# A minibinder against a PIN-family toxin component

The surface covered by this binder ran across several helices of the target and the loops between them, mixing exposed nonpolar side chains, charged residues and accessible backbone. The target was a putative PIN-family toxin component of a toxin-antitoxin system from unclassified Verrucomicrobiota. The 91-residue minibinder met it with a four-stranded sheet, a helix and a C-terminal tail.

Target sequence: MKVVFDTNIVASACFWRGTPFDCLVAWAQGRCDAVVSPAILAEYHEILEELRLEYPNRKTVQWADALAGSALLVFPSERATGATTDFDDEMILECALAAEADYIITGDKKHLLPLIEYHGTRIITATVFLRLVAG

Starting binder sequence: EEYYLKLFGEDGGATVKKVDGKWVMFQWINGKAYKFTMNEKKEAIQEEISKEEVEEVFEEAIKEFEKLSEEQKKLVILASKQPRKIKYPLQ

This is the structural model for those sequences.
Amino acid sequence: MKVVFDTNIVASACFWRGTPFDCLVAWAQGRCDAVVSPAILAEYHEILEELRLEYPNRKTVQWADALAGSALLVFPSERATGATTDFDDEMILECALAAEADYIITGDKKHLLPLIEYHGTRIITATVFLRLVAG
Amino acid sequence: EEYYLKLFGEDGGATVKKVDGKWVMFQWINGKAYKFTMNEKKEAIQEEISKEEVEEVFEEAIKEFEKLSEEQKKLVILASKQPRKIKYPLQ
């Protein structure tokens, strides 16, 4: 199954042990195929840079670099203009569209989760995702 | 070493580095090197670059990897060994 991880899922997984971290471990174990684009990789690193300023002494896991090297890389050509009010959420939708992803994993209750799905890609929480990949 | 082989292997590799205040993706694939910069609309602008440029970036990425704890390294290596990795088409 192909999944796109929202920026906050990846950022949380880098800094804390929790449900987002468990999602990235499931990917590392081969339980799903993560998808990234150049745009969302850049966004992952921008958010992580901001968090490193906020938590400068916290040791992190380099999930964004692991994704850059090992995830399915796609190059979106279709725009998701007007699908949400947030430009950063549009890049997540564009990546999912280009990959024909099965799921987007997010905690965004304001913009992404209310869509329920986008062109055949279901939008779910980290908790729901973990239940789907549980053996 | 396994991370190094992932970056320079036959399937190619990618990493991200901050250049002039912007995050840039660098890719090596099929004997060619590329960089992808984001414009203000968050659109990727593709540019072919020299092999030497991407090698310098990848060597830097390996140095950052070596600074990780052993637990962190094991997680990154685990991800890099996935046997069903799908190759990306180039534009």
């Amino acid at each position: 199954m192909k999944v796109v991880f929202d920026t906050n899922i990846v950022a949380s997984a880098c800094f804390w042990r929790g449900t987002p971290f468990d999602c990235l471990v499931a990917w590392a174990q081969g339980r799903c195929d993560a998808v990234v684009s150049p745009a969302i990789l850049a966004e992952y690193h921008e958010i992580l840079e901001e968090l490193r300023l906020e938590y400068p002494n916290r040791k992190t896991v380099q999930w964004a670099d692991a994704l850059a090297g090992s995830a399915l890389l796609v190059f979106p050509s279709e725009r998701a203009t007007g699908a949400t009010t947030d430009f950063d959420d549009e890049m997540i939708l564009e990546c999912a569209l280009a990959a024909e992803a099965d799921y987007i994993i997010t905690g965004d209750k304001k913009h992404l989760l209310p869509l329920i799905e986008y062109h055949g890609t279901r939008i779910i929480t980290a908790t729901v995702f973990l239940r789907l990949v549980a053996g | 070493e396994e991370y190094y082989l992932k970056l320079f292997g036959e399937d190619g590799g990618a990493t991200v580095k901050k250049v002039d205040g912007k995050w840039v993706m660098f890719q090596w694939i099929n004997g060619k090197a590329y960089k992808f910069t984001m414009n203000e609309k968050k659109e990727a602008i593709q540019e072919e670059i020299s092999k030497e440029e991407v090698e310098e970036v990848f060597e830097e990425a390996i140095k950052e990897f070596e600074k990780l704890s052993e637990e962190q390294k094991k997680l990154v290596i685990l991800a890099s060994k996935q046997p069903r990795k799908i190759k990306y088409p180039l534009q």

All structures and changes in binding were computational predictions, and none was checked by experiment. Every mutation was in the binder, and each trial was built on and compared with the current lead, at first the starting design.

## The binder's tail, third strand and third helix

In trial 1, the Lys85Ser variant's predicted binding paralleled that of the current lead. Lys85, in the binder's tail, had only grazed target Ala71, and serine found no lasting partner, so there seemed little to lose. The mutation was not kept.

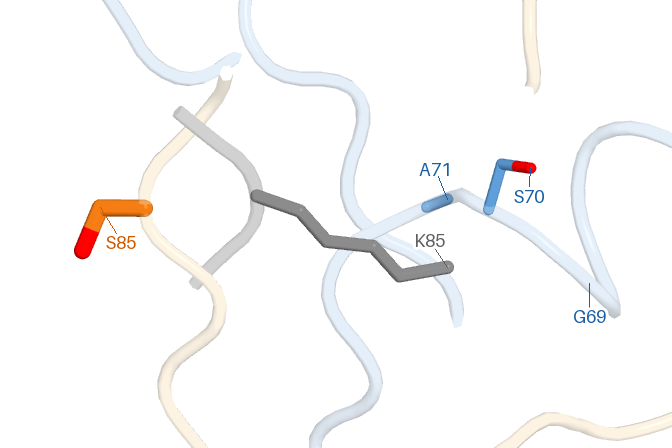
Lys85Ser near target Gly69, Ser70 and Ala71, with the old side chain gray, the new one orange and target residues blue. Here and below, any dashes link polar atoms that lie close in one sampled model; a bond that most other predictions lack is treated as absent in the text.

With Met38Ile in place in trial 2, predicted binding was stronger, and this variant became the current lead. Both side chains packed from the third strand against target Pro38 and Ala39, so the contacts did not explain the gain. The stiffer, branched isoleucine may have suited the strand and this small nonpolar patch better.

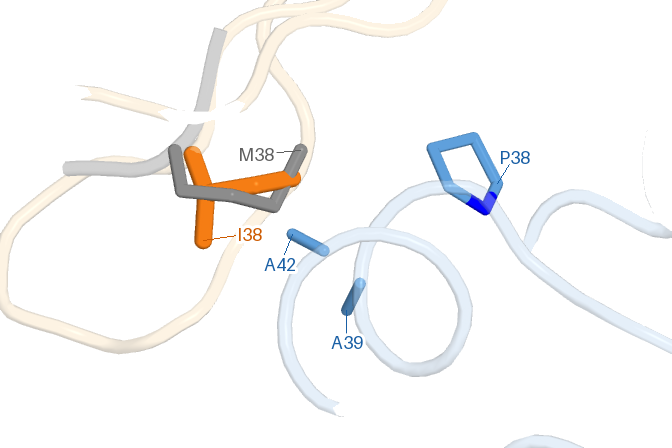
Met38Ile with target Pro38, Ala39 and Ala42.

Trial 3 made Gln72Lys, and the computed hold on the target was looser. In the third helix, Gln72 had hydrogen-bonded to the backbone of target Thr60. Lysine still lay against target Thr60 and Val61 but lost that bond, suggesting that a side-chain amide was the better partner. Glutamine stayed.

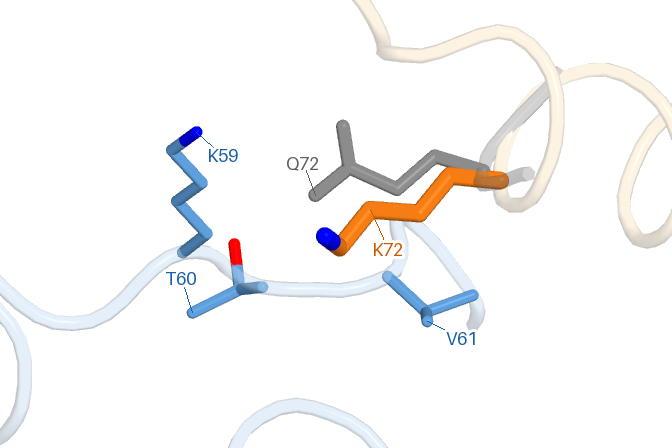
Gln72Lys with target Lys59, Thr60 and Val61.

The trial 4 variant, with Ser69Asp, Lys85Glu and Lys87Asn, showed better predicted binding and became the current lead. In the tail, Asn87 hydrogen-bonded to the backbone of target Leu73, where lysine had made no steady contact. Asp69, in the loop before the third helix, came just within reach of target Lys59, while position 85 brushed target Leu72 before and after. The gain could not be assigned to any one mutation.

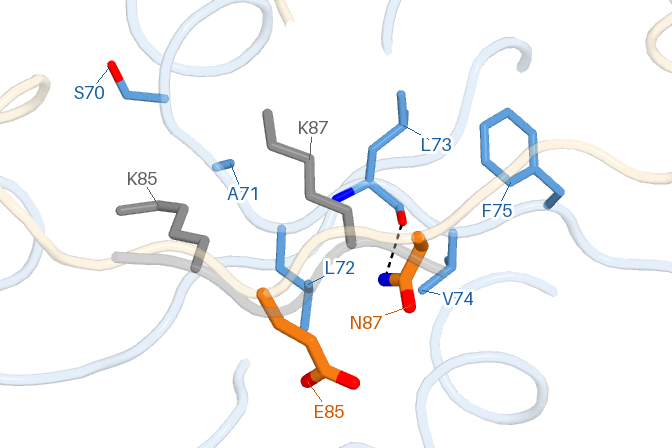
Lys87Asn and Lys85Glu along target Ser70 to Phe75.

## The sheet face and the target's rim around Thr60

In trial 5, the binder bearing Val16Pro, Glu43Thr and Asp69Glu was predicted to engage the target less tightly and was dropped. In the first strand, Pro16 kept valine's contact with target His45 but lost target Leu41. In the fourth, Thr43 gave up glutamate's salt bridge to target Arg79. Glu69 gained one to target Lys59, but binder Met25 and Asn87 lost their contacts with target Leu73. Proline lacks a backbone NH and may have distorted the sheet.

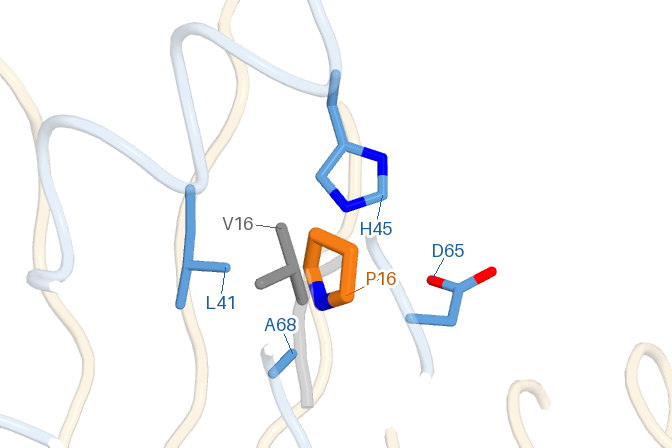
Val16Pro with target Leu41, His45, Asp65 and Ala68.

Once Val16Ile, Phe36Tyr and Ala79Ile were made in trial 6, the modelled grip was far looser, and the variant was rejected. Ile16 still packed on target Leu41 and His45, and Tyr36, in the third strand, on target Pro38 and Phe75. Ile79, in the third helix, added target Trp63 to alanine's contacts with target Trp27 and Ala28. The contacts gave no clear cause, though each side chain had grown and crowding was plausible.

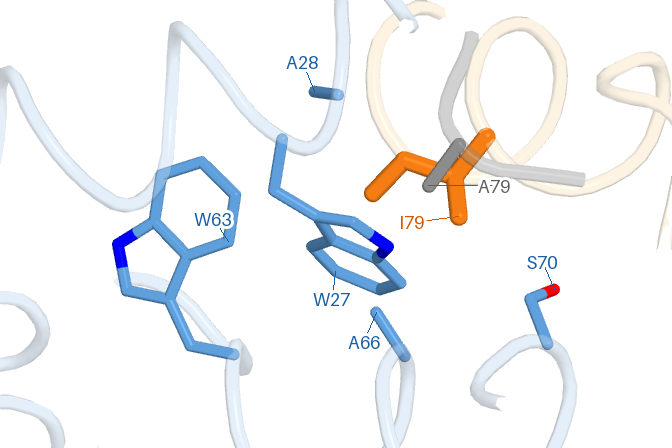
Ala79Ile with target Trp27, Ala28, Trp63, Ala66 and Ser70.

The variant of trial 7, with Gln27Glu, Phe36Tyr and Leu75Thr, underperformed the current lead in prediction and was set aside. Positions 27 and 36 in the sheet kept their neighbours, while Thr75 in the third helix added target Val61 to leucine's contact with target Trp63. Binder Ala79 left target Ala28 and bonded through its backbone to target Ser70, and binder Asn87 lost its hydrogen bond. All three mutations added polarity beside nonpolar surface, a possible cost.

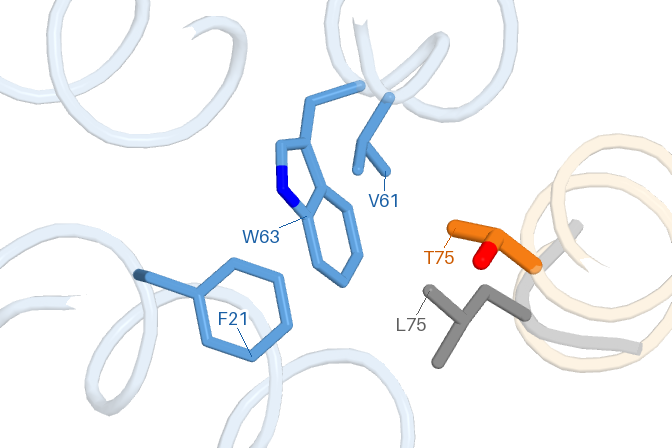
Leu75Thr with target Phe21, Val61 and Trp63.

With Ala61Ser, Leu68Lys and Glu85Ala in trial 8, predicted binding was about the same, and the current lead stood. Position 61, in the second helix, had no steady target contact either way. Lys68 in the following loop lay more closely against target Gln62 than leucine had, and position 85 still only skimmed target Leu72. These sites appeared peripheral.

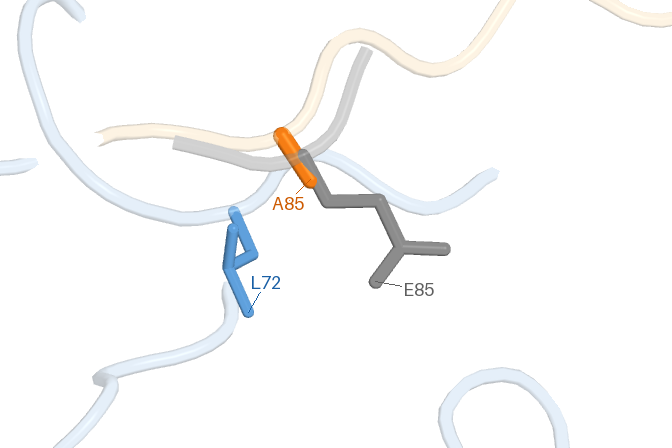
Glu85Ala beside target Leu72.

Trial 9 made Gln72Asn, leaving the predicted hold neither tighter nor looser, and it was not adopted. The shorter amide preserved the hydrogen bond to the backbone of target Thr60, added one to that of target Gln62, and packed against the latter residue. Set beside the lysine result, this suggested that the amide mattered more than its length.

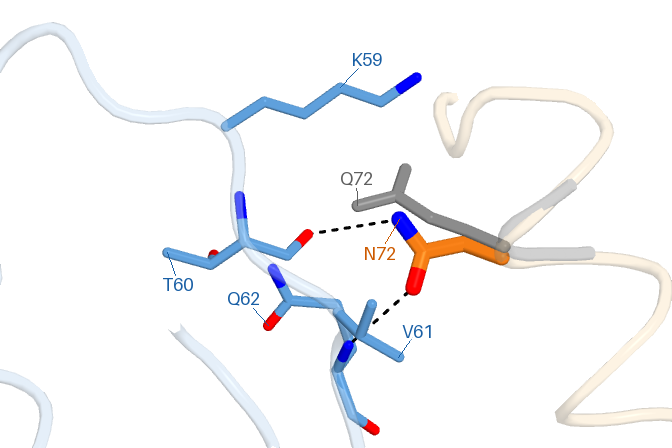
Gln72Asn with target Lys59, Thr60, Val61 and Gln62.

In trial 10, the variant with Ala14Ser, Phe58Arg and Gln72Asn showed far better predicted binding and became the current lead. In the first strand, alanine had barely reached the target, whereas Ser14 hydrogen-bonded to the backbone of target Ala68. Position 58, in the second helix, made no steady contact before or after. Asn72 again bonded to target Thr60 and Gln62, and binder Glu71 gained a salt bridge to target Lys59. Since Gln72Asn alone had been neutral, the gain probably required at least one of the other mutations, with serine offering the more direct explanation.

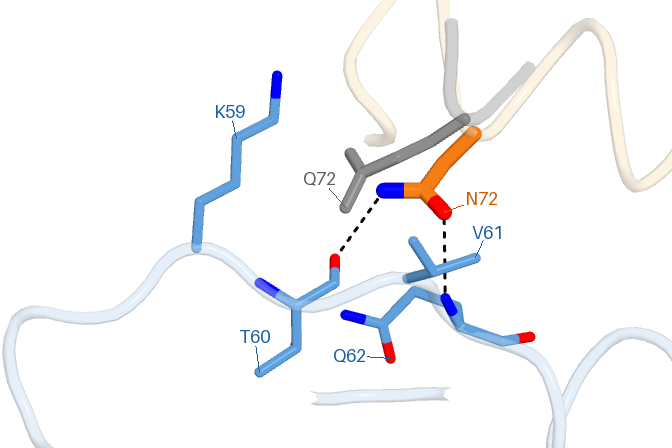
Gln72Asn, in the triple variant, with target Lys59, Thr60, Val61 and Gln62.

## The ends of the target's helices and the central nonpolar patch

The binder bearing Lys18Leu, Glu71Ala and Arg84Trp in trial 11 was predicted to engage the target far less tightly and was discarded. Leu18, in the first strand, lost lysine's salt bridge to target Glu49, and Ala71, in the third helix, lost glutamate's bridges to target Arg17 and Lys59. Arg84 in the tail had hydrogen-bonded to the backbone of target Gly69, Ser70 and Ala71, which tryptophan did not reproduce. Arginine suits the free carbonyls at a helix end, but these simultaneous losses could not be separated.

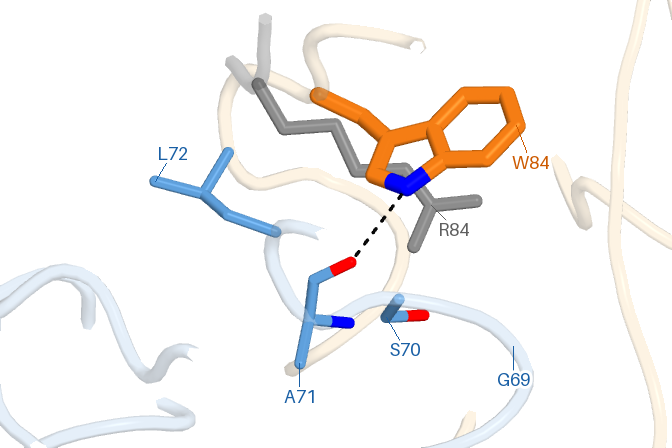
Arg84Trp with target Gly69, Ser70, Ala71 and Leu72.

After Leu7Phe, Glu40Lys and Gln82Leu in trial 12, the computed grip was looser, and none was retained. Phe7 in the first helix packed on target Gly69 as leucine had, and loop residue 40 lost a faint contact with target Phe87. Gln82, just past the third helix, had hydrogen-bonded to the backbone of target Ala28 and rested on target Gly30. Leucine instead packed on target Trp27 and Ala28, perhaps a poor trade for that bond.

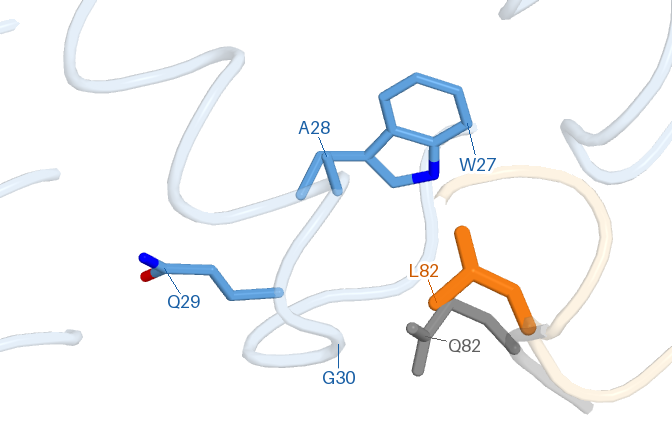
Gln82Leu with target Trp27, Ala28, Gln29 and Gly30.

In trial 13, the Val16Met variant's predicted binding matched the current lead's, and valine was retained. Methionine kept the packing on target Leu41 and His45 and also reached target Ala42. The site apparently had room for a longer, flexible nonpolar side chain without rewarding it.

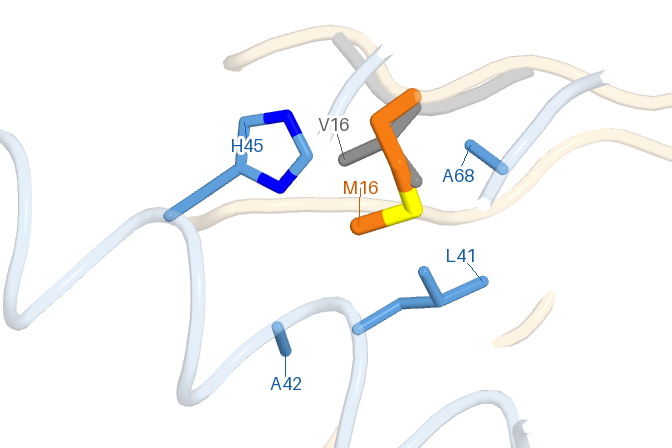
Val16Met with target Leu41, Ala42, His45 and Ala68.

With Phe36Arg in trial 14, predicted binding was far weaker, so phenylalanine stayed. Arginine still lay against target Pro38 and Phe75, but placed a charge where an aromatic ring had met nonpolar rings, which probably explained the penalty. Nearby, binder Trp23 lost its hydrogen bond to target Glu49, and binder Gln27 lost its packing on target Leu73.

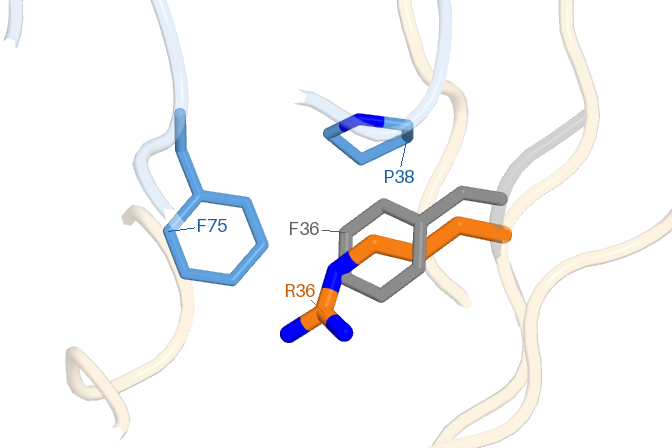
Phe36Arg with target Pro38 and Phe75.

Trial 15 made Leu7Asn, and the modelled hold was looser. Leucine had covered target Gly69, whereas asparagine only grazed that residue and target Ser70. Binder Glu71 also lost its bridge to target Lys59. Glycine leaves a flat patch of helix exposed, which a sizeable nonpolar side chain probably covered better. Leucine was kept.

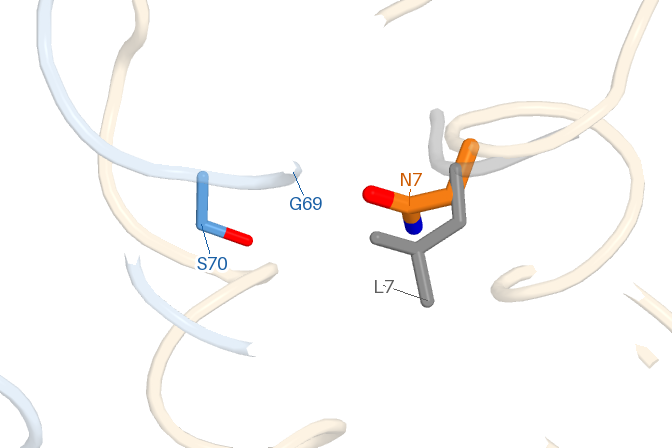
Leu7Asn with target Gly69 and Ser70.

## Target Glu49 and the stretch from Ala68 to Arg79

The Lys18Asn variant of trial 16 showed essentially unchanged predicted binding and was not taken forward. Asparagine barely reached target Glu49, giving up lysine's salt bridge. That pairing therefore seemed dispensable, as exposed salt bridges often are, and its loss alone was unlikely to explain trial 11.

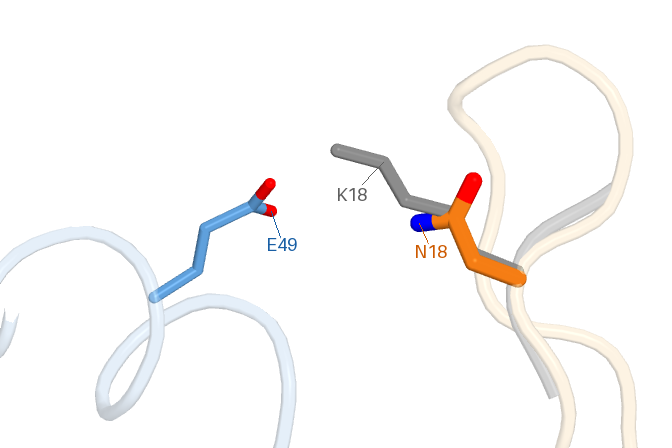
Lys18Asn beside target Glu49.

In trial 17, the binder bearing Phe36Ile, Gln82Glu and Leu90Ile was predicted to engage the target far less tightly and was rejected. Ile36 still packed on target Pro38 and Phe75, though without a flat ring. Glu82 lost glutamine's contacts with target Ala28 and Gly30, consistent with a carboxylate being unable to donate a hydrogen bond to a backbone carbonyl. Ile90 lost leucine's light touch on target Phe75 to Ser77. Binder Leu7 and Arg84 also lost contacts with target Gly69, and no single cause stood out.

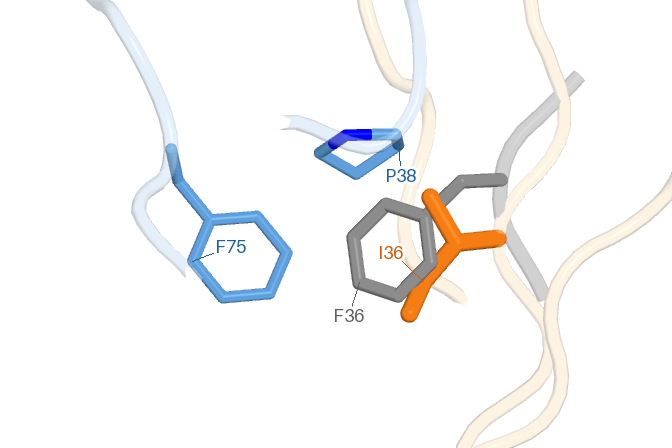
Phe36Ile with target Pro38 and Phe75.

Once Asn87Lys was made in trial 18, the predicted grip was about as tight as the current lead's, which kept its asparagine. Restoring lysine replaced the hydrogen bond to the backbone of target Leu73 with glancing contacts to target Leu73, Phe75 and Ala98. The bond evidently added little in this background, a reason not to credit it alone for trial 4.

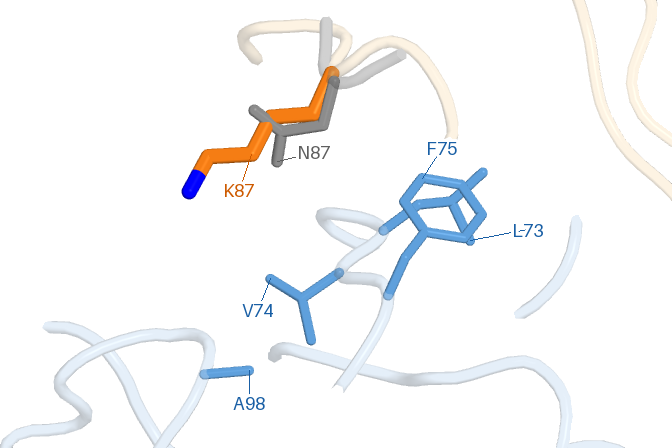
Asn87Lys with target Leu73, Val74, Phe75 and Ala98.

In trial 19, the variant with Glu43Asp, Arg84Tyr and Asn87Leu fell far short of the current lead in predicted binding and was dropped. Asp43 kept the salt bridge to target Arg79 but no longer packed against it. Leu87 bonded through its own backbone to target Leu73 and rested on target Val74. Tyr84 lost arginine's hydrogen bonds to target Gly69, Ser70 and Ala71. That loss was the likeliest cause and echoed trial 11, although position 84 was never changed alone.

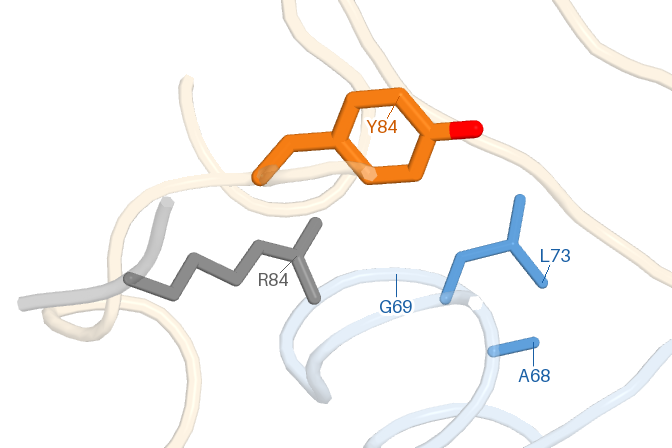
Arg84Tyr with target Ala68, Gly69 and Leu73, the old binder laid onto the new pose.

## The whole interface

The best design was the lead from trial 10, carrying Ala14Ser, Met38Ile, Phe58Arg, Ser69Asp, Gln72Asn, Lys85Glu and Lys87Asn. It was predicted to bind far better than the starting design, with a confidently modelled interface.

Final binder sequence: EEYYLKLFGEDGGSTVKKVDGKWVMFQWINGKAYKFTINEKKEAIQEEISKEEVEEVREEAIKEFEKLDEENKKLVILASKQPREINYPLQ

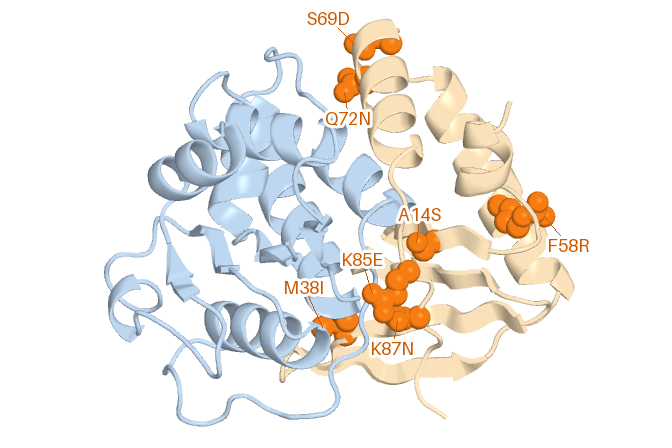
The final complex, with the target pale blue, the binder pale orange and side chains that differ from the start as orange spheres.

The predictions favored a nonpolar centre. Binder Phe36 covered target Pro38 and Phe75, Ile38 met target Pro38 and Ala39, and valine or methionine at 16 suited target Leu41 and His45. Binder Leu7 covered target Gly69. Binder Trp23 and Met25 also packed against the target but were never varied.

Around that centre, the predictions favored hydrogen-bond donors facing the target's backbone: an amide at binder position 72 for target Thr60 and, on evidence from combined mutations, Ser14 for target Ala68, Gln82 for target Ala28 and Arg84 for target Gly69 to Ala71. Acidic binder residues 43, 69 and 71 paired with basic target residues, though their separate contributions were untested. Binder positions 18, 85 and 87 tolerated the single substitutions tried.

The clearest changes to avoid, by prediction, were arginine at binder position 36, lysine at 72 and asparagine at 7. Proline at 16, tyrosine or isoleucine at 36, isoleucine at 79 and aromatics at 84 were also suspect, having appeared only in combinations predicted to bind more weakly.